# Designing a nanobody against a Hydra splicing factor

The target is the arginine/serine-rich 19-like splicing factor from Hydra vulgaris, possibly just one domain of it. The site is a mostly helical surface where lysines lie among hydrophobic and polar side chains.

Target sequence: MKERSENMGSSKPKSTDYLMRRAKVEEQMKRVLKVYFKNREITKEEYKNILKKAVPQVTLSDSPIIPAKIQSLMTKFVRKCKGQRLREDKKSTKTATKTATKTKKEFAEQQR

Starting nanobody (VHH): EVQLVESGGGLVQAGGSLRLSCVASGITISDDVLAWYRQPPGNERDWVATIFDEITFYADSVKGRFTVSRDNAKNTLYLQMNSLEPEDTATYYCWDIMDDIWGQGTLVTVSS

Predicted structure:
Amino acid sequence: MKERSENMGSSKPKSTDYLMRRAKVEEQMKRVLKVYFKNREITKEEYKNILKKAVPQVTLSDSPIIPAKIQSLMTKFVRKCKGQRLREDKKSTKTATKTATKTKKEFAEQQR
Amino acid sequence: EVQLVESGGGLVQAGGSLRLSCVASGITISDDVLAWYRQPPGNERDWVATIFDEITFYADSVKGRFTVSRDNAKNTLYLQMNSLEPEDTATYYCWDIMDDIWGQGTLVTVSS
């Protein structure tokens, strides 16, 4: 499964209404995400990935575009990205610490 | 590890109802953005519904007929499908959008 949700309607022409709605949704999401990006809470790659995953969820709906719902969705994505990065950093630190401790032990044994 | 397992698919006559379940493990679904997608025979995977917190979004084709919900105590996502039509025939998938994890799918066949 190479492509996920973003394949919906890919084989069909996009209507003007769809394109206008997509642009409006994307603008609202970018407005929220730009704050997090400027505050260095997400990376450029994370910014792009969040938009790719989230824009279809709202665009393909016929629901009114509600800024509070957009903000809630963006905030959940940002919090998830920060949590994943924190867990990955802890993993890397543990591995580096284990390696450093192992090297110290080997060096100390050698000096005996 | 995150795992999603769909169930509840089967054969149903047009006008009928069916409830799909998606049991999650390795995550707490109350913290995630979750979706239902469907793949009609010989076609691309189409978005159906998305849920996070108390907020829901639906594809135009299912709005008013389908309801996405969750039971946080059972760590389970649901899709209640009412007034089923033959065009609803598809394999239905749940998706953890933020972890990018899909279930195996459950087949729904709606006969006329």

Residues are numbered sequentially along each chain, not by an antibody scheme. All structures and outcomes here are model predictions, and none has been checked by experiment. Each design is made from, and compared with, the best one so far, which I call the template.

## The CDR loops near target Lys76 and Lys80

The first design makes the CDR1 change Asp31Thr, where the aspartate only grazes target Lys76. Predicted binding is essentially unchanged, so the template stays. Thr31 hydrogen-bonds to Lys76 through its backbone, an interaction that needs no particular side chain.

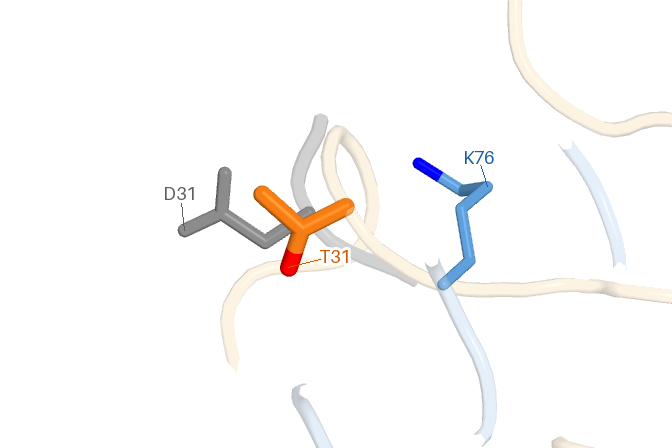
Asp31Thr beside target Lys76, with the old side chain gray, the new one orange and target residues blue. Only one of the repeated predictions is pictured each time, with dashes for its possible hydrogen bonds; some don't hold up in repeat predictions, and the text doesn't count them.

In CDR2, Asp53Asn comes together with Ile55Val. Asp53 lies against target Lys76 and forms a salt bridge with it, while Ile55 touches target Lys69. The predicted effect is neutral, and neither change is kept. Asn53 hydrogen-bonds to target Ser72 and Lys76, which may make up for the lost charge pair, and Val55 still reaches Lys69.

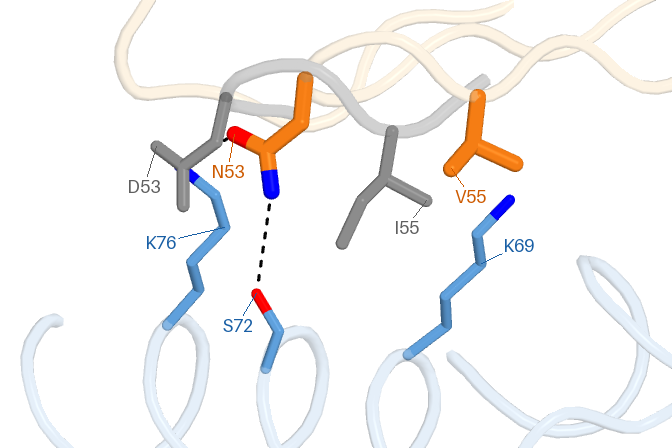
Asp53Asn and Ile55Val with target Lys69, Ser72 and Lys76.

Asp99Asn alters a CDR3 residue that has a salt bridge to target Lys80 and a hydrogen bond to target Gln84. The modelled interface improves, and this becomes the template. Asn99 only brushes those residues, while binder Asp31 gains a backbone hydrogen bond to target Lys76. The contacts do not really explain the gain, but a salt bridge evidently need not be the best use of a position.

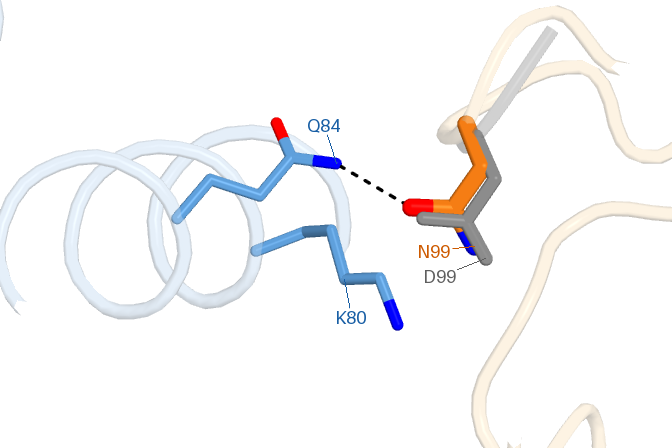
Asp99Asn next to target Lys80 and Gln84.

## CDR3 and its neighbours around target Lys53

The next design combines Ile55Lys, Tyr58Phe and Ile97Lys. Ile55 touches target Lys69, and Tyr58 is at the edge of target Ser61. Ile97 rests against target Lys53, Gln57 and Phe77, with a backbone hydrogen bond to Lys53. Predicted binding is sharply reduced, and the nanobody can no longer be placed reliably. Putting lysines beside target lysines plausibly causes repulsion, though the three changes cannot be separated.

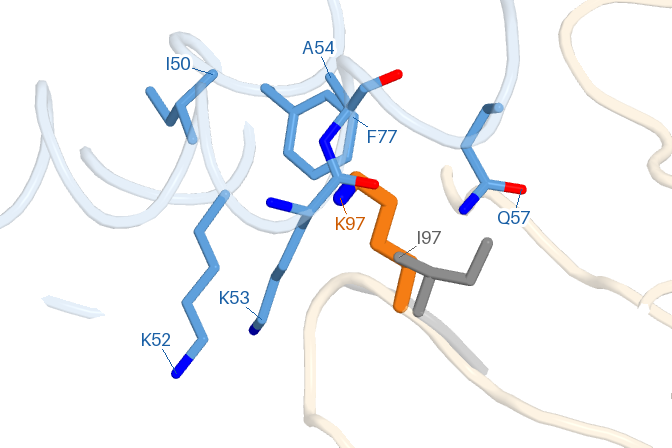
Ile97Lys laid onto the template's pose, near target Lys53, Gln57 and Phe77.

Ile97Val shortens that same isoleucine, the one against target Lys53, Gln57 and Phe77, by a methyl group. The predicted effect is negative. Val97 keeps Lys53 and Phe77 but loses Gln57, which binder Trp47 now touches, and binder Asp53 no longer lies snugly against target Lys76. The smaller side chain probably fills this space less well.

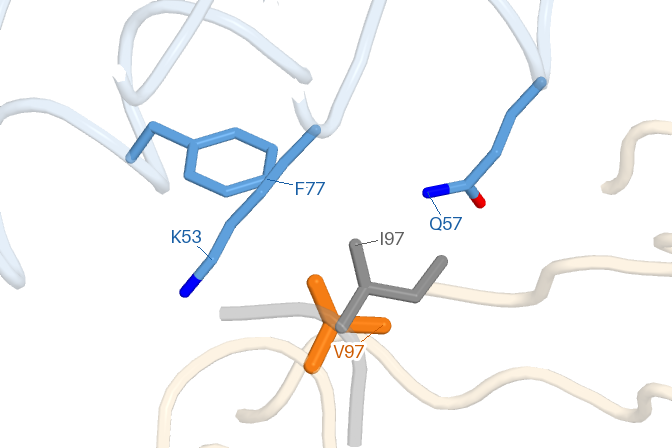
Ile97Val with target Lys53, Gln57 and Phe77.

Asp100Leu replaces an aspartate that only just reaches target Lys53. The modelled interface deteriorates badly, leaving no dependable binding mode. Even with little direct contact, the acid may give useful attraction to the nearby lysine, or help shape the loop, in a way leucine cannot.

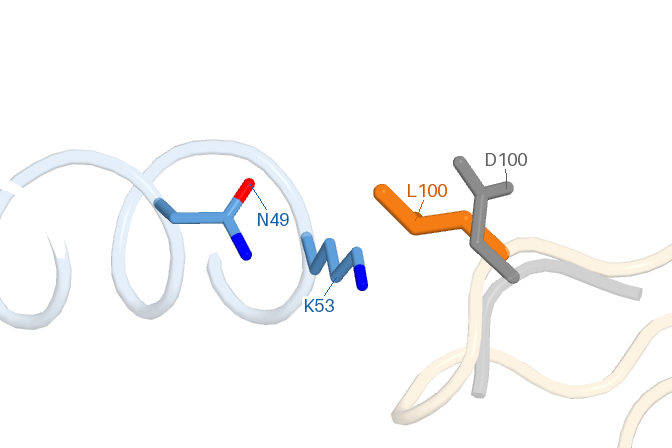
Asp100Leu superimposed on the template's pose, beside target Asn49 and Lys53.

Val33Ile and Asp100Gln follow as a pair. Val33, in CDR1, contacts target Leu73, and Asp100 is still on the fringe of Lys53. The predicted effect is strongly negative, and the placement of the binder becomes uncertain. Losing the charge at 100 is a reasonable suspect after the leucine result, but crowding by Ile33 could also contribute.

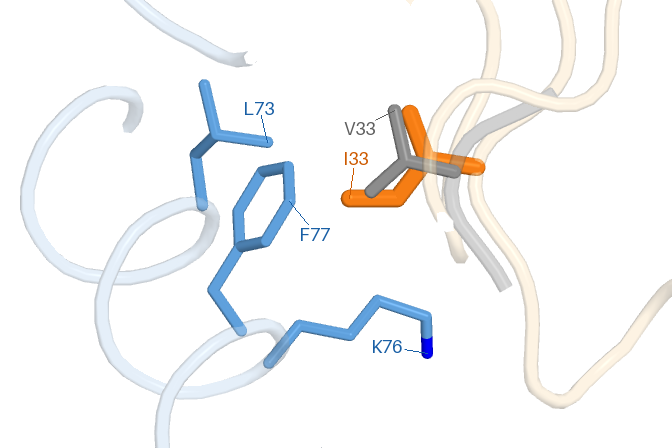
Val33Ile with target Leu73, Lys76 and Phe77.

Another pair is Phe52Ile with Asp100Glu. The CDR2 phenylalanine lies across target Ser72, Leu73 and Lys76, while Asp100 skims Lys53. Predicted binding is greatly improved, and both changes enter the template.

The pose shifts. Ile52 now contacts target Leu73, Lys76, Phe77 and Lys80, and Glu100 lies along Lys53 and forms a salt bridge with it. In the binder's CDR1, Ser30 gains a backbone hydrogen bond to Lys80, Asp31 trades its bond to Lys76 for a salt bridge to target Arg87, and Val33 moves from Leu73 to Lys80. Binder Asp32 loses its salt bridge to Lys80. The compact isoleucine probably allows a different seating on the helix, while the longer acid reaches its lysine, but neither can take the credit alone.

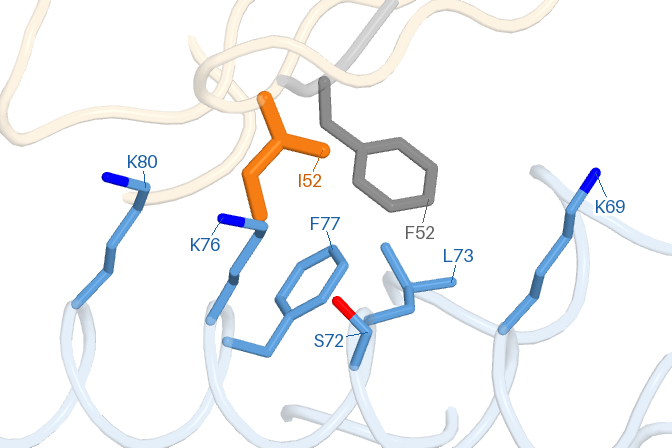
Phe52Ile among target Lys69, Ser72, Leu73, Lys76, Phe77 and Lys80.

## CDR1 and CDR2 along the target helix

Ser30Ala is paired with Asn99Ser. Ser30 bonds to target Lys80 through its backbone, and in this template Asn99 hydrogen-bonds to target Gln84. Predicted binding is reduced. Ala30 keeps the backbone bond, whereas Ser99 makes no lasting contact. That points to serine being too short at 99, although a contribution from Ala30 is not excluded.

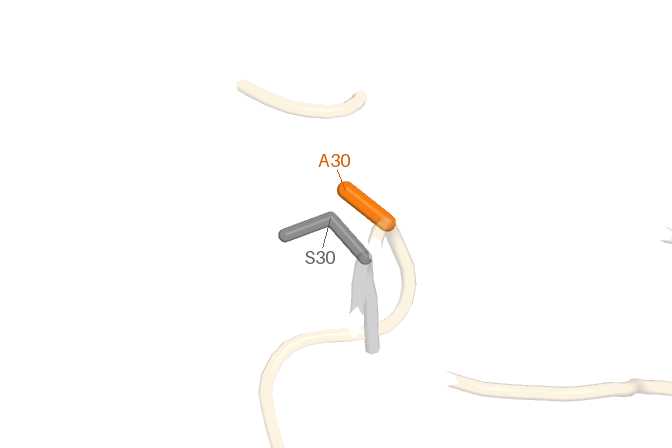
Ser30Ala, with no target residue close enough to be drawn.

Asp32Thr changes a residue that now has only marginal contact with target Lys80. The modelled interface holds about level, and the template is retained. Thr32 is just as peripheral, suggesting that the charge matters little here. Small new contacts appear between binder Asp60 and target Asp62, and between binder Met98 and target Phe77.

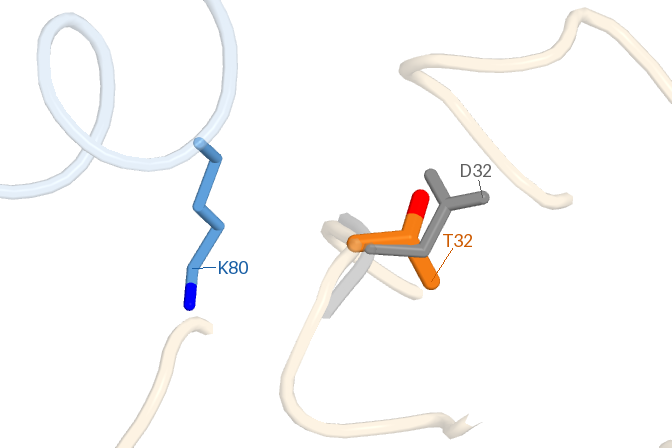
Asp32Thr near target Lys80.

Ile52Phe restores the original ring, accompanied by Ile97Val. Ile52 contacts target Leu73, Lys76, Phe77 and Lys80, and Ile97 rests on target Lys53 and bonds to it through the backbone. The modelled interface deteriorates. The pose shifts again, with Phe52 back over target Ser72, Leu73 and Lys76. Binder Asp31 loses target Arg87, and the backbone bond from binder Ser30 moves from Lys80 to Lys76. Val97 touches Lys53 and target Gln57 but lacks its backbone bond. This fits the idea that residue 52 sets the seating, though Val97 was already unfavorable on its own.

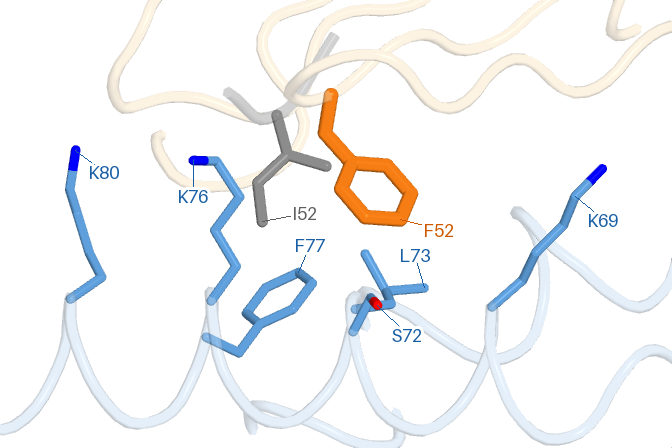
Ile52Phe with the target stretch from Lys69 to Lys80, including Leu73 and Phe77.

Asp31Ser and Phe57His come next. Asp31 forms the salt bridge to target Arg87, and binder Phe57 covers target Gln57, Val58, Ser61 and Leu73. Predicted binding is much reduced, with no trustworthy pose to inspect. The design removes a charge pair and puts a more polar ring on a partly hydrophobic patch, and either could be responsible.

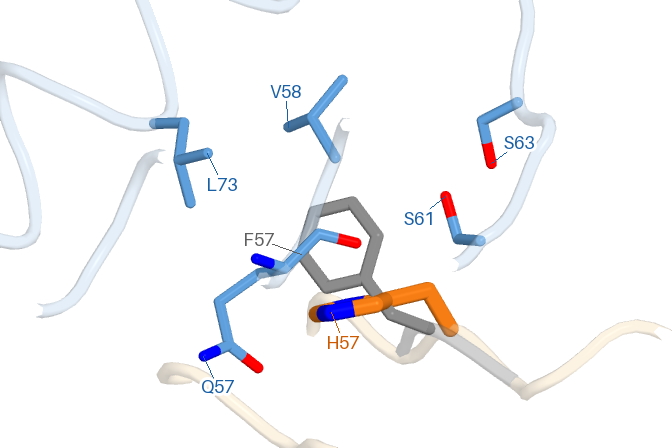
Phe57His placed on the template's pose, near target Gln57, Val58, Ser61 and Leu73.

With Asp53Leu and Asn99Phe, two polar residues become hydrophobic. Asp53 now bridges to both target Lys76 and Lys80, and Asn99 bonds to target Gln84. The predicted effect is heavily negative, and no convincing complex forms in the model. Neither new side chain can hydrogen-bond, so the likely cost is leaving polar target groups without partners.

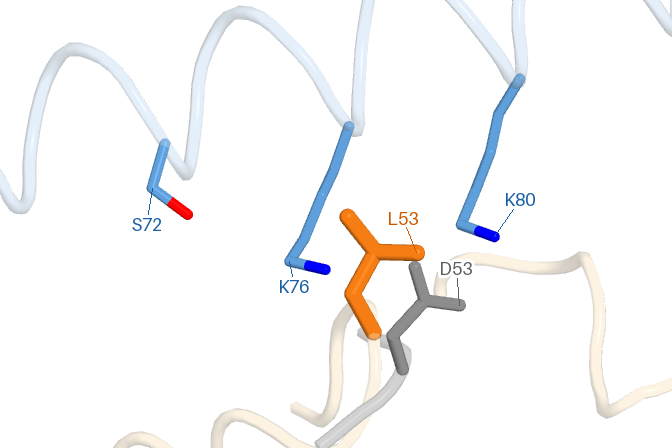
Asp53Leu overlaid on the template's pose, with target Ser72, Lys76 and Lys80.

## The surface around target Lys80

Met98Phe is a single CDR3 change. The methionine fits against target Lys80, Cys81 and Gln84, and makes backbone hydrogen bonds with target Lys53 and Gln84. The modelled interface deteriorates severely, and the pose is no longer well defined. A rigid aromatic ring is probably too bulky for a space that suits a flexible aliphatic chain.

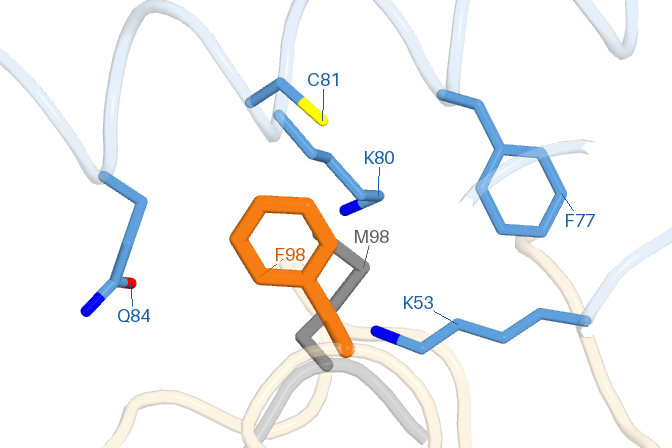
Met98Phe among target Lys53, Phe77, Lys80, Cys81 and Gln84.

Asp32Gly removes the side chain that grazes target Lys80. Predicted binding is about unchanged, so the aspartate stays. Gly32 remains at the margin, and binder Met98 picks up target Phe77. As with threonine, the result suggests that Asp32 contributes little in this pose.

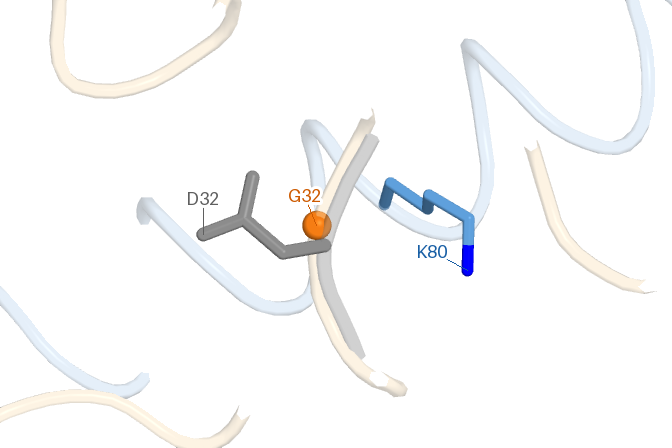
Asp32Gly beside target Lys80.

Asp32Glu, Asp53Tyr and Glu54Leu are made together. Asp32 hardly touches target Lys80, Asp53 has salt bridges to target Lys76 and Lys80, and Glu54 also pairs with Lys76. The predicted effect is strongly negative, with the binder's position left unresolved. Since position 32 has been tolerant, the likelier cause is replacing both CDR2 acids with large uncharged residues.

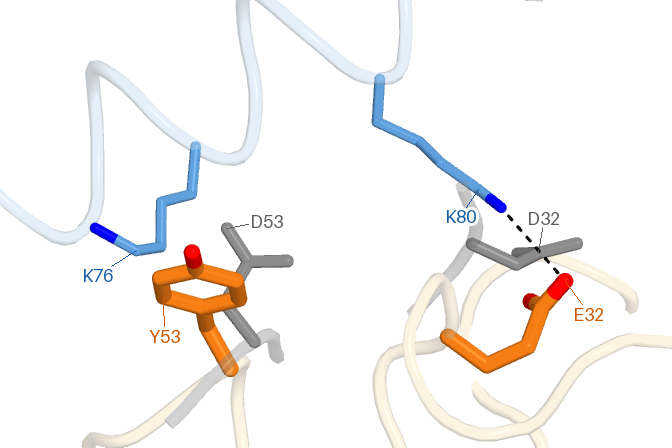
Asp53Tyr and Asp32Glu with target Lys76 and Lys80.

Ile52Thr is combined with Tyr58Leu. Ile52 sits against target Leu73, Lys76, Phe77 and Lys80, whereas Tyr58 only brushes target Ser61. Predicted binding is drastically reduced, and the model finds no reliable arrangement. Threonine would put a hydroxyl on a hydrophobic surface and fill less of it. Tyr58 could also support the nanobody's own structure, as both designs that replace it fare poorly, but it is never changed alone.

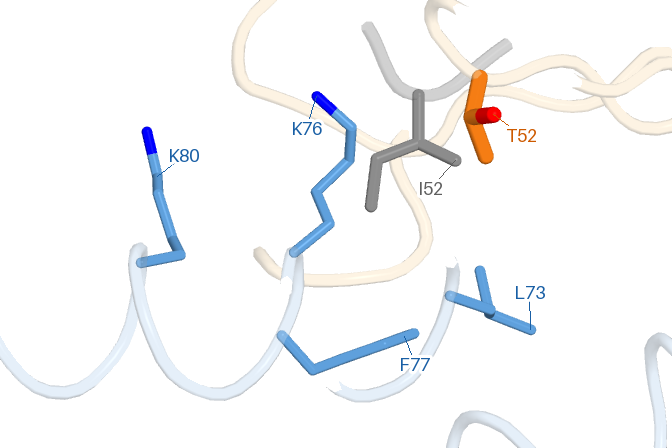
Ile52Thr facing target Leu73, Lys76, Phe77 and Lys80.

Asp32Glu is also tried with Phe57Leu and Met98Leu. Asp32 is at the edge of target Lys80, and binder Phe57 covers target Gln57, Val58, Ser61 and Leu73. Met98 contacts target Lys80, Cys81 and Gln84, with backbone bonds to target Lys53 and Gln84. The modelled interface improves, and all three changes are kept.

Glu32 reaches target Arg87 to form a salt bridge. Leu57 touches only Leu73, while binder Trp47 takes up target Gln57 and binder Ile55 settles against target Ser72 and Leu73. Leu98 retains Lys80, Cys81 and the backbone bond to Gln84. Binder Ile52 loses Leu73, and binder Glu100 keeps its salt bridge to Lys53 but lies less closely along it. The new charge pair and the rearranged hydrophobic contacts may both help, but their shares are unknown.

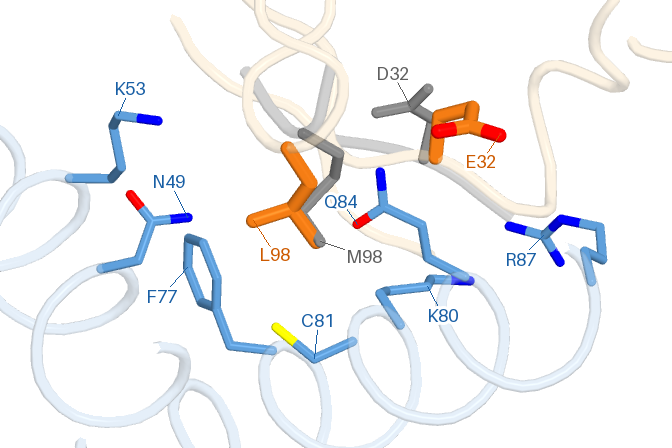
Met98Leu and Asp32Glu with target residues including Lys53, Phe77, Lys80, Cys81, Gln84 and Arg87.

## The interface as a whole

That last design is the best overall, with a confidently modelled interface and predicted binding far better than the start. It carries Asp32Glu, Phe52Ile, Phe57Leu, Met98Leu, Asp99Asn and Asp100Glu.

Final sequence: EVQLVESGGGLVQAGGSLRLSCVASGITISDEVLAWYRQPPGNERDWVATIIDEITLYADSVKGRFTVSRDNAKNTLYLQMNSLEPEDTATYYCWDILNEIWGQGTLVTVSS

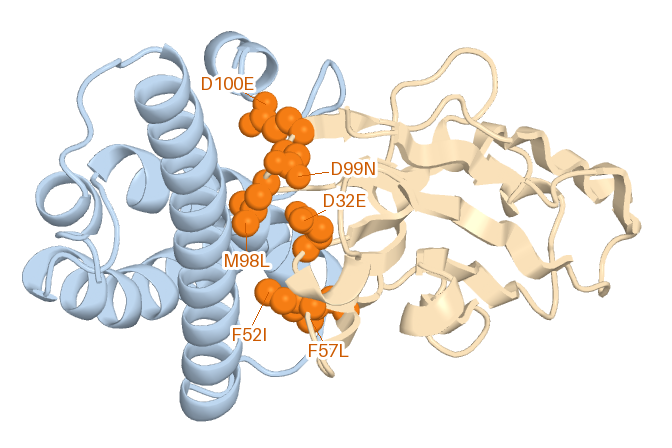
The final complex, with the target pale blue, the binder pale orange and side chains that differ from the start as orange spheres.

The predictions favor an aliphatic centre on the binder. Val33 and Ile52 meet target Phe77 and Lys80, Ile55 and Leu57 cover target Leu73, Ile97 lies along target Lys53, and Leu98 sits by target Cys81. Binder Trp47 and Thr50 support this centre at target Gln57.

Around it, they favor acids that can reach the target's basic side chains: Asp31 and Glu32 for Arg87, Asp53 for Lys76 and Lys80, Glu54 for Lys76, and Glu100 for Lys53. Binder position 99 does best with a neutral amide facing target Gln84.

The clearest things to avoid, from single changes, are phenylalanine at binder position 98, valine at 97 and leucine at 100. Combined changes also argue, less firmly, against adding lysines, making 52 or 57 polar, restoring the ring at 52, and replacing the CDR2 acids with bulky uncharged residues.